Replacements in an antibody Fv against the toxin RelE

The binder covers a mostly helical surface, edged by a short stretch of strand, on the addiction module toxin RelE from Alphaproteobacteria. This face mixes many arginines with a few acidic side chains and exposed leucine, alanine and isoleucine. All structures and binding outcomes here are computed predictions, and none comes from an assay.

Target: MRIIWTETARRARQQATAYIAAQNRVAALDVLDEVSRQTILLRDHPEMGRKGRRQGTREFIISRTPFLVVYRYLPKSETIEILHFLHGAQQWPPKR

Starting design: VH: QVQLQESGPGLVKPSETLSLTCTVSGFSVSSSDWHWVRQAPGKGLEWLGVIYGSGLTHYNTPFTSRLTISVDTSKNQFSLKLSSVTAADTAVYYCARGDQQYFDHWGQGTLVTVSS VL: EIVLTQSPDFQSVTPKEKVTITCRASQSISSELHWYQQKPDQSPKLLIKQASELESGIPSRFSGSGSGTDFTLTINSLEAEDAATYYCQQGYYAPFTFGQGTKLEIK

Predicted complex (target, then binder):
């Protein structure tokens, strides 16, 4: 089971981490550590996220952080694809 | 095709600073996480630290006071500085790409000898 | 710090034989174990990522298995070019660590 971060999700993670690091480097490292460690759980439990608002997506809250990931599970290719990295107050999915 | 190339002095005097640069081609340095790994002659591999795409750094515990990893986006390079070196720092130094915490691309390595 | 212990440290093997190298982690690392090959005077080369996924361009005689704490690298039919040192590496939790290495030689 592999995890793939889309460019959108990677950039959002980098931006959030850089913002935190400008204020508190230790907190930024802690967030990166939680994100990395908790997204790994999706490999063993690909359906543990709640069903997302967009068809075929799931949402997984990263505990001890204000963030969540929006992902999809692609069983035929044994892939977890992380589509978005969001702060919990962000509006998602975008209105149509 | 991503390529990494280490460069820097092969000989450094004790107590001085070891300084190396890794030049990245075929990929933007700002879009990945970059690592330094070393190998003392005849010994195993030792992870030194990472600079994340965000610019945040994380160093292995024995090196937290001596190691600096930085990036120069204009030259598409990242660098290592290790201060106060001793003979124990003699090793081949590798730069590597590692976005998912495994190292899928490595430089050729450069031997740095710490000697009077 | 997560310690990785490889076994054996050294093995002299005959071509065409099956070779098994083990790596044990000091705590669970899920499937975040990776395998590298290093030939003399060369940089390490990624063989297996995330316990069992073969890296592109690596011969299919190489395979990996395991999760949690116990992991295995298998070479199903050893070739002479496989004489090298093999390392496991965990990517679960920084500081990232390597096993001590397993040297394979051809008899």
């Amino acid at each position: 089971m592999r995890i793939i971060w889309t460019e959108t999700a990677r950039r959002a993670r980098q931006q959030a981490t850089a913002y935190i690091a400008a204020q508190n480097r230790v907190a930024a490292l802690d967030v990166l550590d939680e994100v990395s460690r908790q997204t790994i759980l999706l490999r063993d439990h690909p359906e543990m996220g709640r069903k997302g608002r967009r068809q075929g997506t799931r949402e997984f809250i990263i505990s001890r952080t204000p963030f969540l990931v929006v992902y999809r599970y692609l069983p035929k290719s044994e892939t977890i694809e992380i589509l978005h990295f969001l702060h919990g107050a962000q509006q998602w999915p975008p209105k149509r | 095709q991503v390529q990494l190339q280490e460069s820097g002095p092969g000989l450094v005097k004790p107590s001085e600073t070891l300084s190396l640069t890794c030049t990245v081609s075929g990929f933007s340095v700002s879009s990945s996480d970059w690592h330094w790994v070393r190998q003392a002659p005849g010994k195993g591999l030792e992870w030194l630290g990472v600079i994340y795409g965000s610019g945040l750094t994380h160093y292995n515990t024995p090196f937290t006071s001596r190691l600096t990893i930085s990036v120069d986006t204009s030259k598409n390079q990242f660098s290592l500085k290790l201060s106060s070196v001793t003979a124990a720092d003699t090793a081949v130094y590798y730069c590597a790409r590692g976005d998912q915490q495994y190292f899928d691309h490595w430089g050729q390595g450069t031997l740095v000898t710490v000697s009077s | 710090e997560i310690v990785l212990t490889q076994s054996p440290d050294f093995q002299s093997v005959t071509p065409k034989e099956k070779v098994t190298i083990t790596c044990r982690a000091s705590q669970s690392i899920s499937s975040e174990l990776h395998w590298y090959q290093q030939k003399p005077d060369q940089s390490p080369k990624l063989l297996i990522k995330q316990a069992s996924e073969l890296e592109s361009g690596i011969p299919s005689r190489f395979s990996g298995s395991g999760s949690g704490t116990d992991f295995t690298l298998t070479i199903n039919s050893l070739e002479a070019e496989d004489a090298a040192t093999y390392y496991c590496q965990q990517g679960y939790y920084a500081p990232f660590t390597f096993g001590q290495g397993t040297k394979l030689e051809i008899k």

Binder residues are marked VH or VL, and numbering runs sequentially along each chain.

Step 1. Adding VH H58F to the starting design should make binding far weaker. The histidine rests against target L29, whereas the phenylalanine variant cannot be placed reliably on the target, leaving no contacts to explain the loss. The starting design stays.

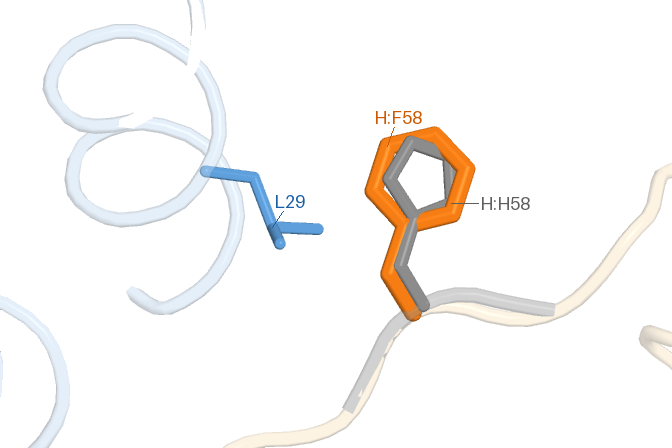
VH H58F is laid onto the earlier design's pose beside target L29, with the old side chain gray, the new one orange and the target blue. Dashes in these pictures mark polar contacts in a single prediction; a bond that most other predictions lack is treated as absent in the text.

Step 2. VL S30M + VL Y93H raises predicted affinity. Serine only grazes target I40 and D44, while the longer, nonpolar methionine lies against I40 and L41. At VL 93, tyrosine's packing on target D33 and R37 gives way to a histidine hydrogen bond with D33. Either change could be responsible, and both are carried forward.

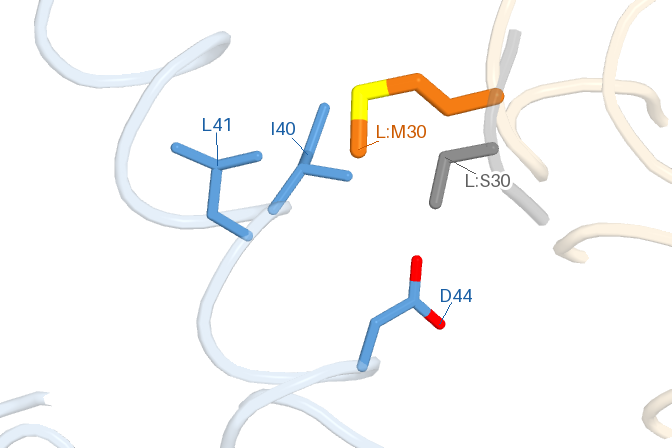
VL S30M is shown with target I40, L41 and D44.

Step 3. With VH Q101R in place, modelled binding is stronger than for the best design so far. Glutamine at this CDR-H3 position has no lasting contact. Arginine forms a salt bridge with target D33, hydrogen-bonds to the L32 backbone and lies along D33 and S36, so its reach and positive charge probably both help. Among other gains, VH D99 pairs with target R13. The replacement is kept.

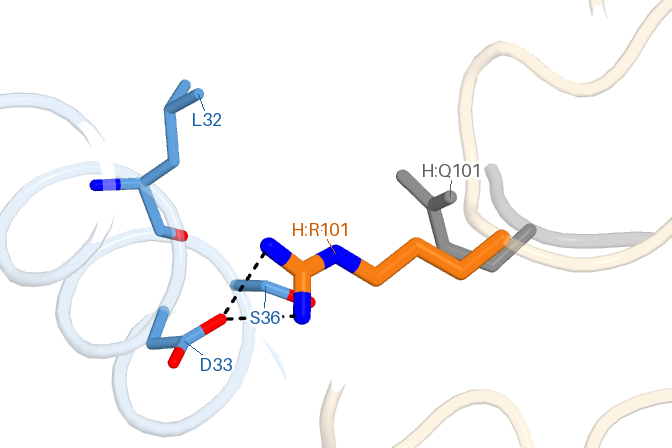
VH Q101R is shown with target L32, D33 and S36.

Step 4. Adding VL M30S should make binding little different. Restoring serine gives up the contact with target L41. Hydrogen bonds to target R37 and R43 also go, while VL E32 gains one to target S36. Methionine thus seems dispensable, which points to VL H93 as the useful part of step 2. The best design so far retains VL M30.

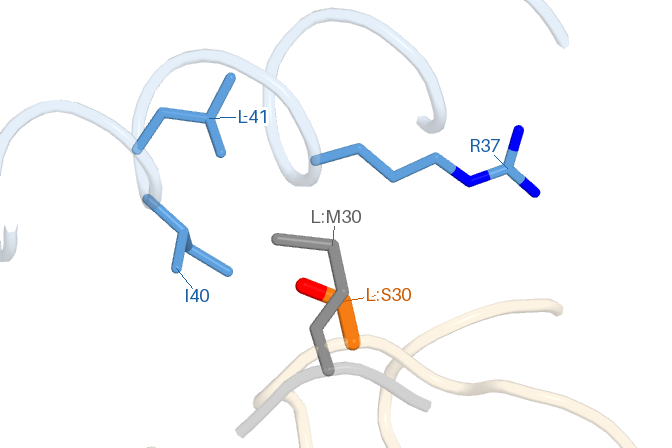
VL M30S is shown with target R37, I40 and L41.

Step 5. VH S31G leaves predicted affinity about unchanged. This CDR-H1 residue hydrogen-bonds to target R10 through its backbone, and glycine does the same, which probably explains the tolerance. Serine stays.

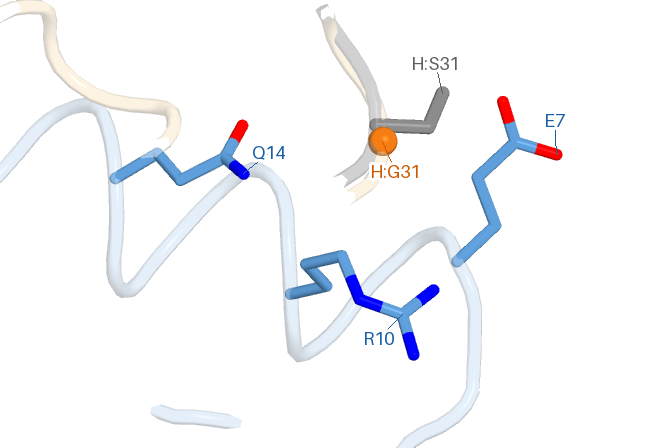
VH S31G is shown with target E7, R10 and Q14.

Step 6. With VH R101H in place, computed binding is far weaker than for the best design so far. The salt bridge to target D33 and the bond to the L32 backbone disappear, leaving only a glancing contact with S36. Histidine, shorter and mostly neutral, appears unable to stand in for arginine, which is retained.

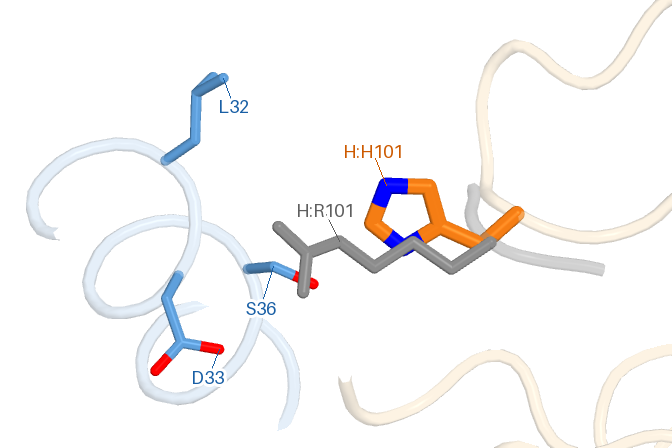
VH R101H is shown with target L32, D33 and S36.

Step 7. Adding VH G55V should make binding tighter. Neither residue holds a steady target contact in this comparison, so the effect looks indirect, perhaps through valine restricting the shape of CDR-H2. VH S54 comes away from target Q14, T17 and A18. Meanwhile VH S31 gains a hydrogen bond to target E7, and VH D33 gains a salt bridge to target R13 and a hydrogen bond to Q14. Valine is carried forward.

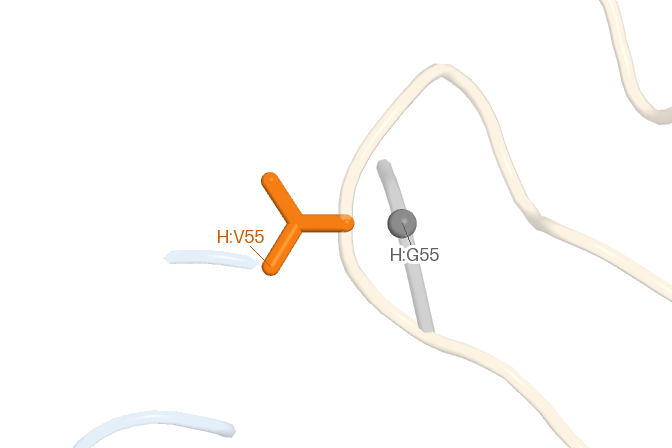
VH G55V is shown with no target residue near enough to draw.

Step 8. VH R101N lowers predicted affinity. Asparagine merely brushes target S36 and loses arginine's hold on L32 and D33, suggesting that polarity without length or charge is insufficient. New VL contacts with target I40 and R43 do not make up the difference, and arginine stays.

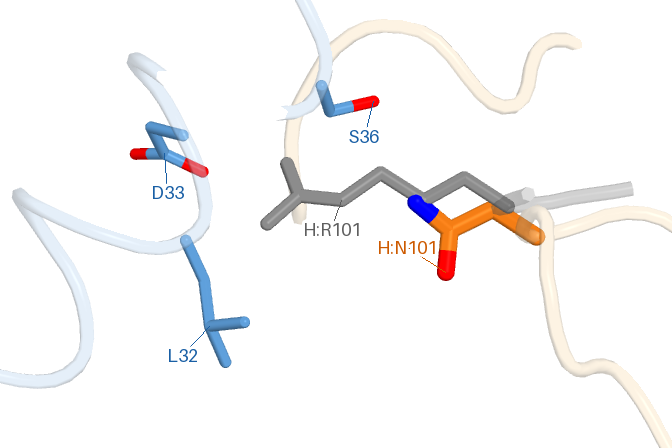
VH R101N is shown with target L32, D33 and S36.

Step 9. With VH R101N + VL H93Q in place, modelled binding is far weaker than for the best design so far. Asparagine again only skims target S36, and glutamine finds no stable partner, so target D33 loses both the salt bridge and the histidine hydrogen bond. The drop exceeds that for VH R101N alone, suggesting that VL H93 makes its own contribution. Neither replacement is kept.

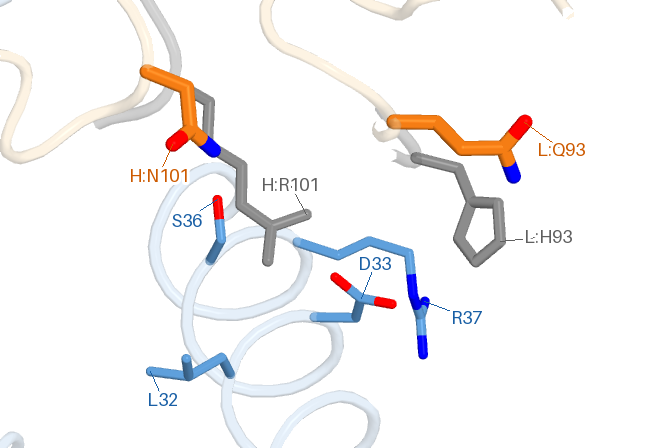
VH R101N + VL H93Q is shown with target L32, D33, S36 and R37.

Step 10. Adding VH H58F + VL M30S should make binding tighter. Phenylalanine sits on target L29 as histidine does, and its less polar ring may suit leucine better. At VL 30, only a faint contact with target R37 is lost. Elsewhere VH S31 settles against target R10 and VH L56 against target T17, while target R13 switches from VH D33 to VH D99. Given steps 1 and 4, the benefit seems to depend on the pairing or on the replacements accumulated since. Both are carried forward.

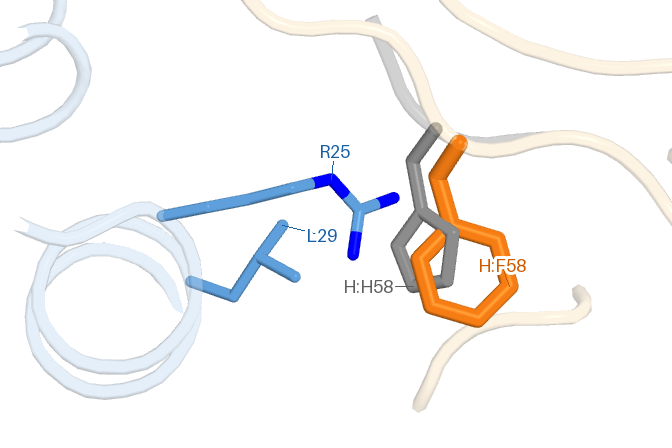
VH H58F is shown with target R25 and L29.

Step 11. VH S31R + VL Y92E sharply lowers predicted affinity. Beforehand, the serine engages target E7 and R10, and the tyrosine lies against target R37. The variant has no dependable pose. An arginine near target R10 could be repelled, and glutamate removes an aromatic surface, but these possible causes cannot be separated. Both replacements are dropped.

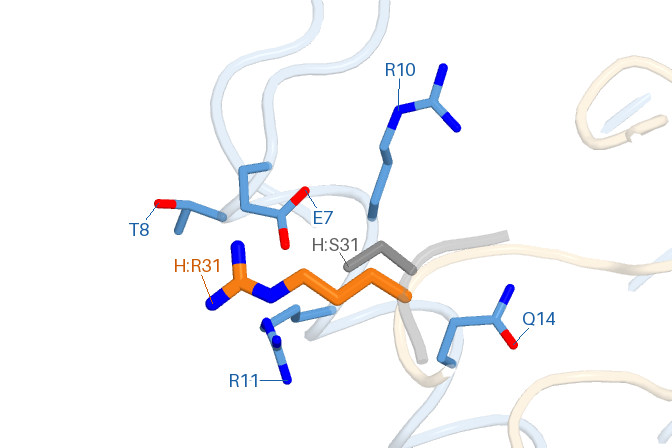
VH S31R is laid onto the earlier design's pose beside target E7, T8, R10, R11 and Q14.

Step 12. With VH D99W in place, computed binding is far weaker than for the best design so far. Aspartate forms salt bridges with target R10 and R13, while tryptophan yields no convincing placement. A bulky neutral ring probably fits poorly where a small acid balances these arginines. Aspartate stays.

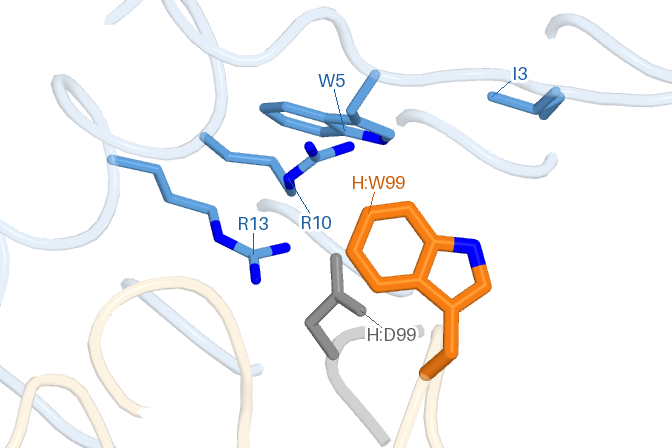
VH D99W is shown with target I3, W5, R10 and R13.

Step 13. Adding VH D33G should make binding far weaker. This CDR-H1 aspartate hydrogen-bonds to target Q14, and without it the binder's position becomes uncertain. Losing that bond, loosening the loop or removing negative charge near the target's arginines could each contribute. The replacement is dropped.

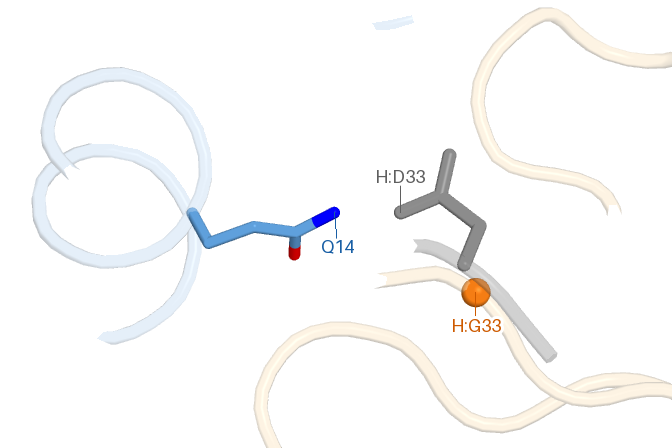
VH D33G is shown with target Q14.

Step 14. VL Y92F keeps predicted affinity about the same. The ring still rests on target R37, although the hydrogen bond from the VL 92 backbone to that arginine is no longer seen. Tyrosine's hydroxyl appears unnecessary, but the best design so far is unchanged.

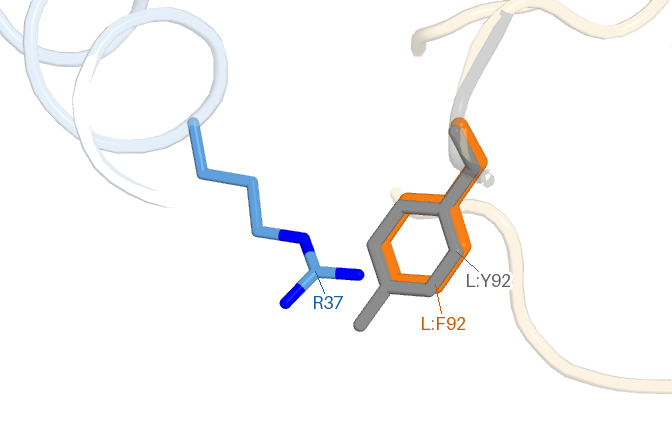
VL Y92F is shown with target R37.

Step 15. With VH T57F in place, modelled binding is far weaker than for the best design so far. Both residues bond to target R25 through their backbone, so the local contact does not explain the loss. However, VH L56 leaves target T17 and VH S31 leaves target R10, suggesting that the large ring shifts how the loops sit. Threonine stays.

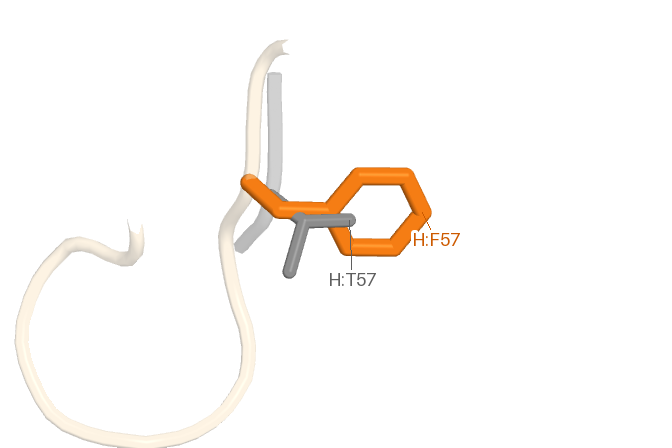
VH T57F is shown with no target residue near enough to draw.

Step 16. Adding VH R101K + VL Y92A should make binding far weaker. Lysine preserves the salt bridge to target D33 and the contact with S36, but misses the L32 backbone. Alanine loses target R37 altogether. CDR-H1 also trades contacts with target R10 for new ones with E7. Neither replacement is tested alone, so their shares of the loss are unknown, and neither is kept.

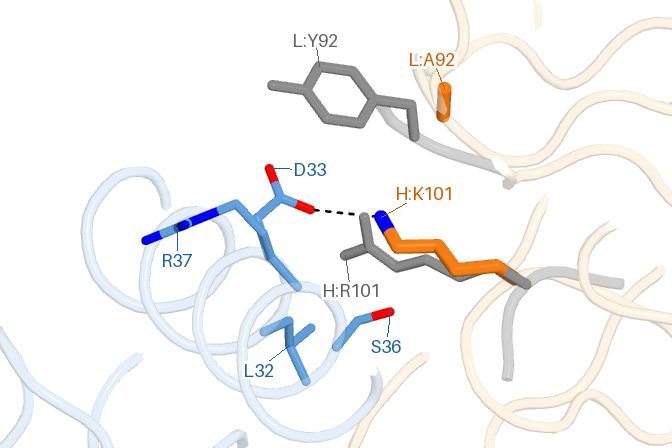
VH R101K + VL Y92A is shown with target L32, D33, S36 and R37.

The best design overall comes from step 10 and is predicted to bind far better than the start, with a confidently modelled interface. It carries VH G55V + VH H58F + VH Q101R + VL Y93H, with VL 30 back at serine.

Final design: VH: QVQLQESGPGLVKPSETLSLTCTVSGFSVSSSDWHWVRQAPGKGLEWLGVIYGSVLTFYNTPFTSRLTISVDTSKNQFSLKLSSVTAADTAVYYCARGDQRYFDHWGQGTLVTVSS VL: EIVLTQSPDFQSVTPKEKVTITCRASQSISSELHWYQQKPDQSPKLLIKQASELESGIPSRFSGSGSGTDFTLTINSLEAEDAATYYCQQGYHAPFTFGQGTKLEIK

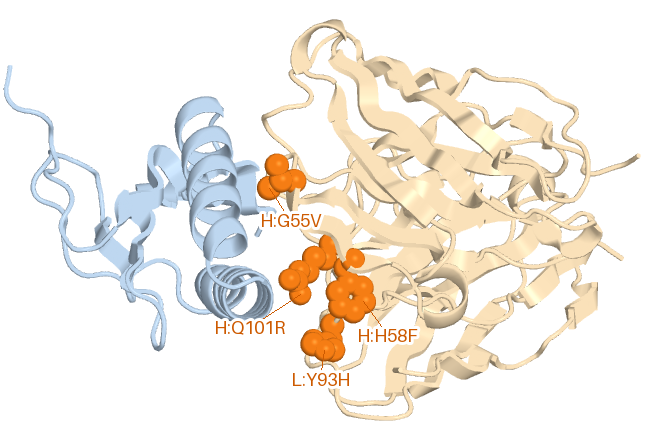
The final complex is shown with the target pale blue, the binder pale orange and the side chains that differ from the start as orange spheres.

Against this target, the predictions favor matching charge patch by patch. Target D33 is best served by a long, positive arginine at VH 101, which also reaches the target L32 backbone, together with a hydrogen-bonding histidine at VL 93. Target R10, R13 and Q14 favor small acidic side chains at VH 99 and VH 33.

The nonpolar patch around target A18, L29 and L32 suits the aromatic and aliphatic side chains of VH Y52, V55, L56 and F58. The valine touches target A18 in the final model, and the phenylalanine is favored only alongside the other replacements. Target R37 accepts either tyrosine or phenylalanine at VL 92, while VL 30 seems to need no large side chain.

The predictions argue against shorter neutral residues at VH 101, removing the aspartate at VH 33 or VH 99, and a bulky ring at VH 57. Arginine at VH 31 and loss of the VL 92 ring also warrant caution, though that evidence comes only from paired replacements.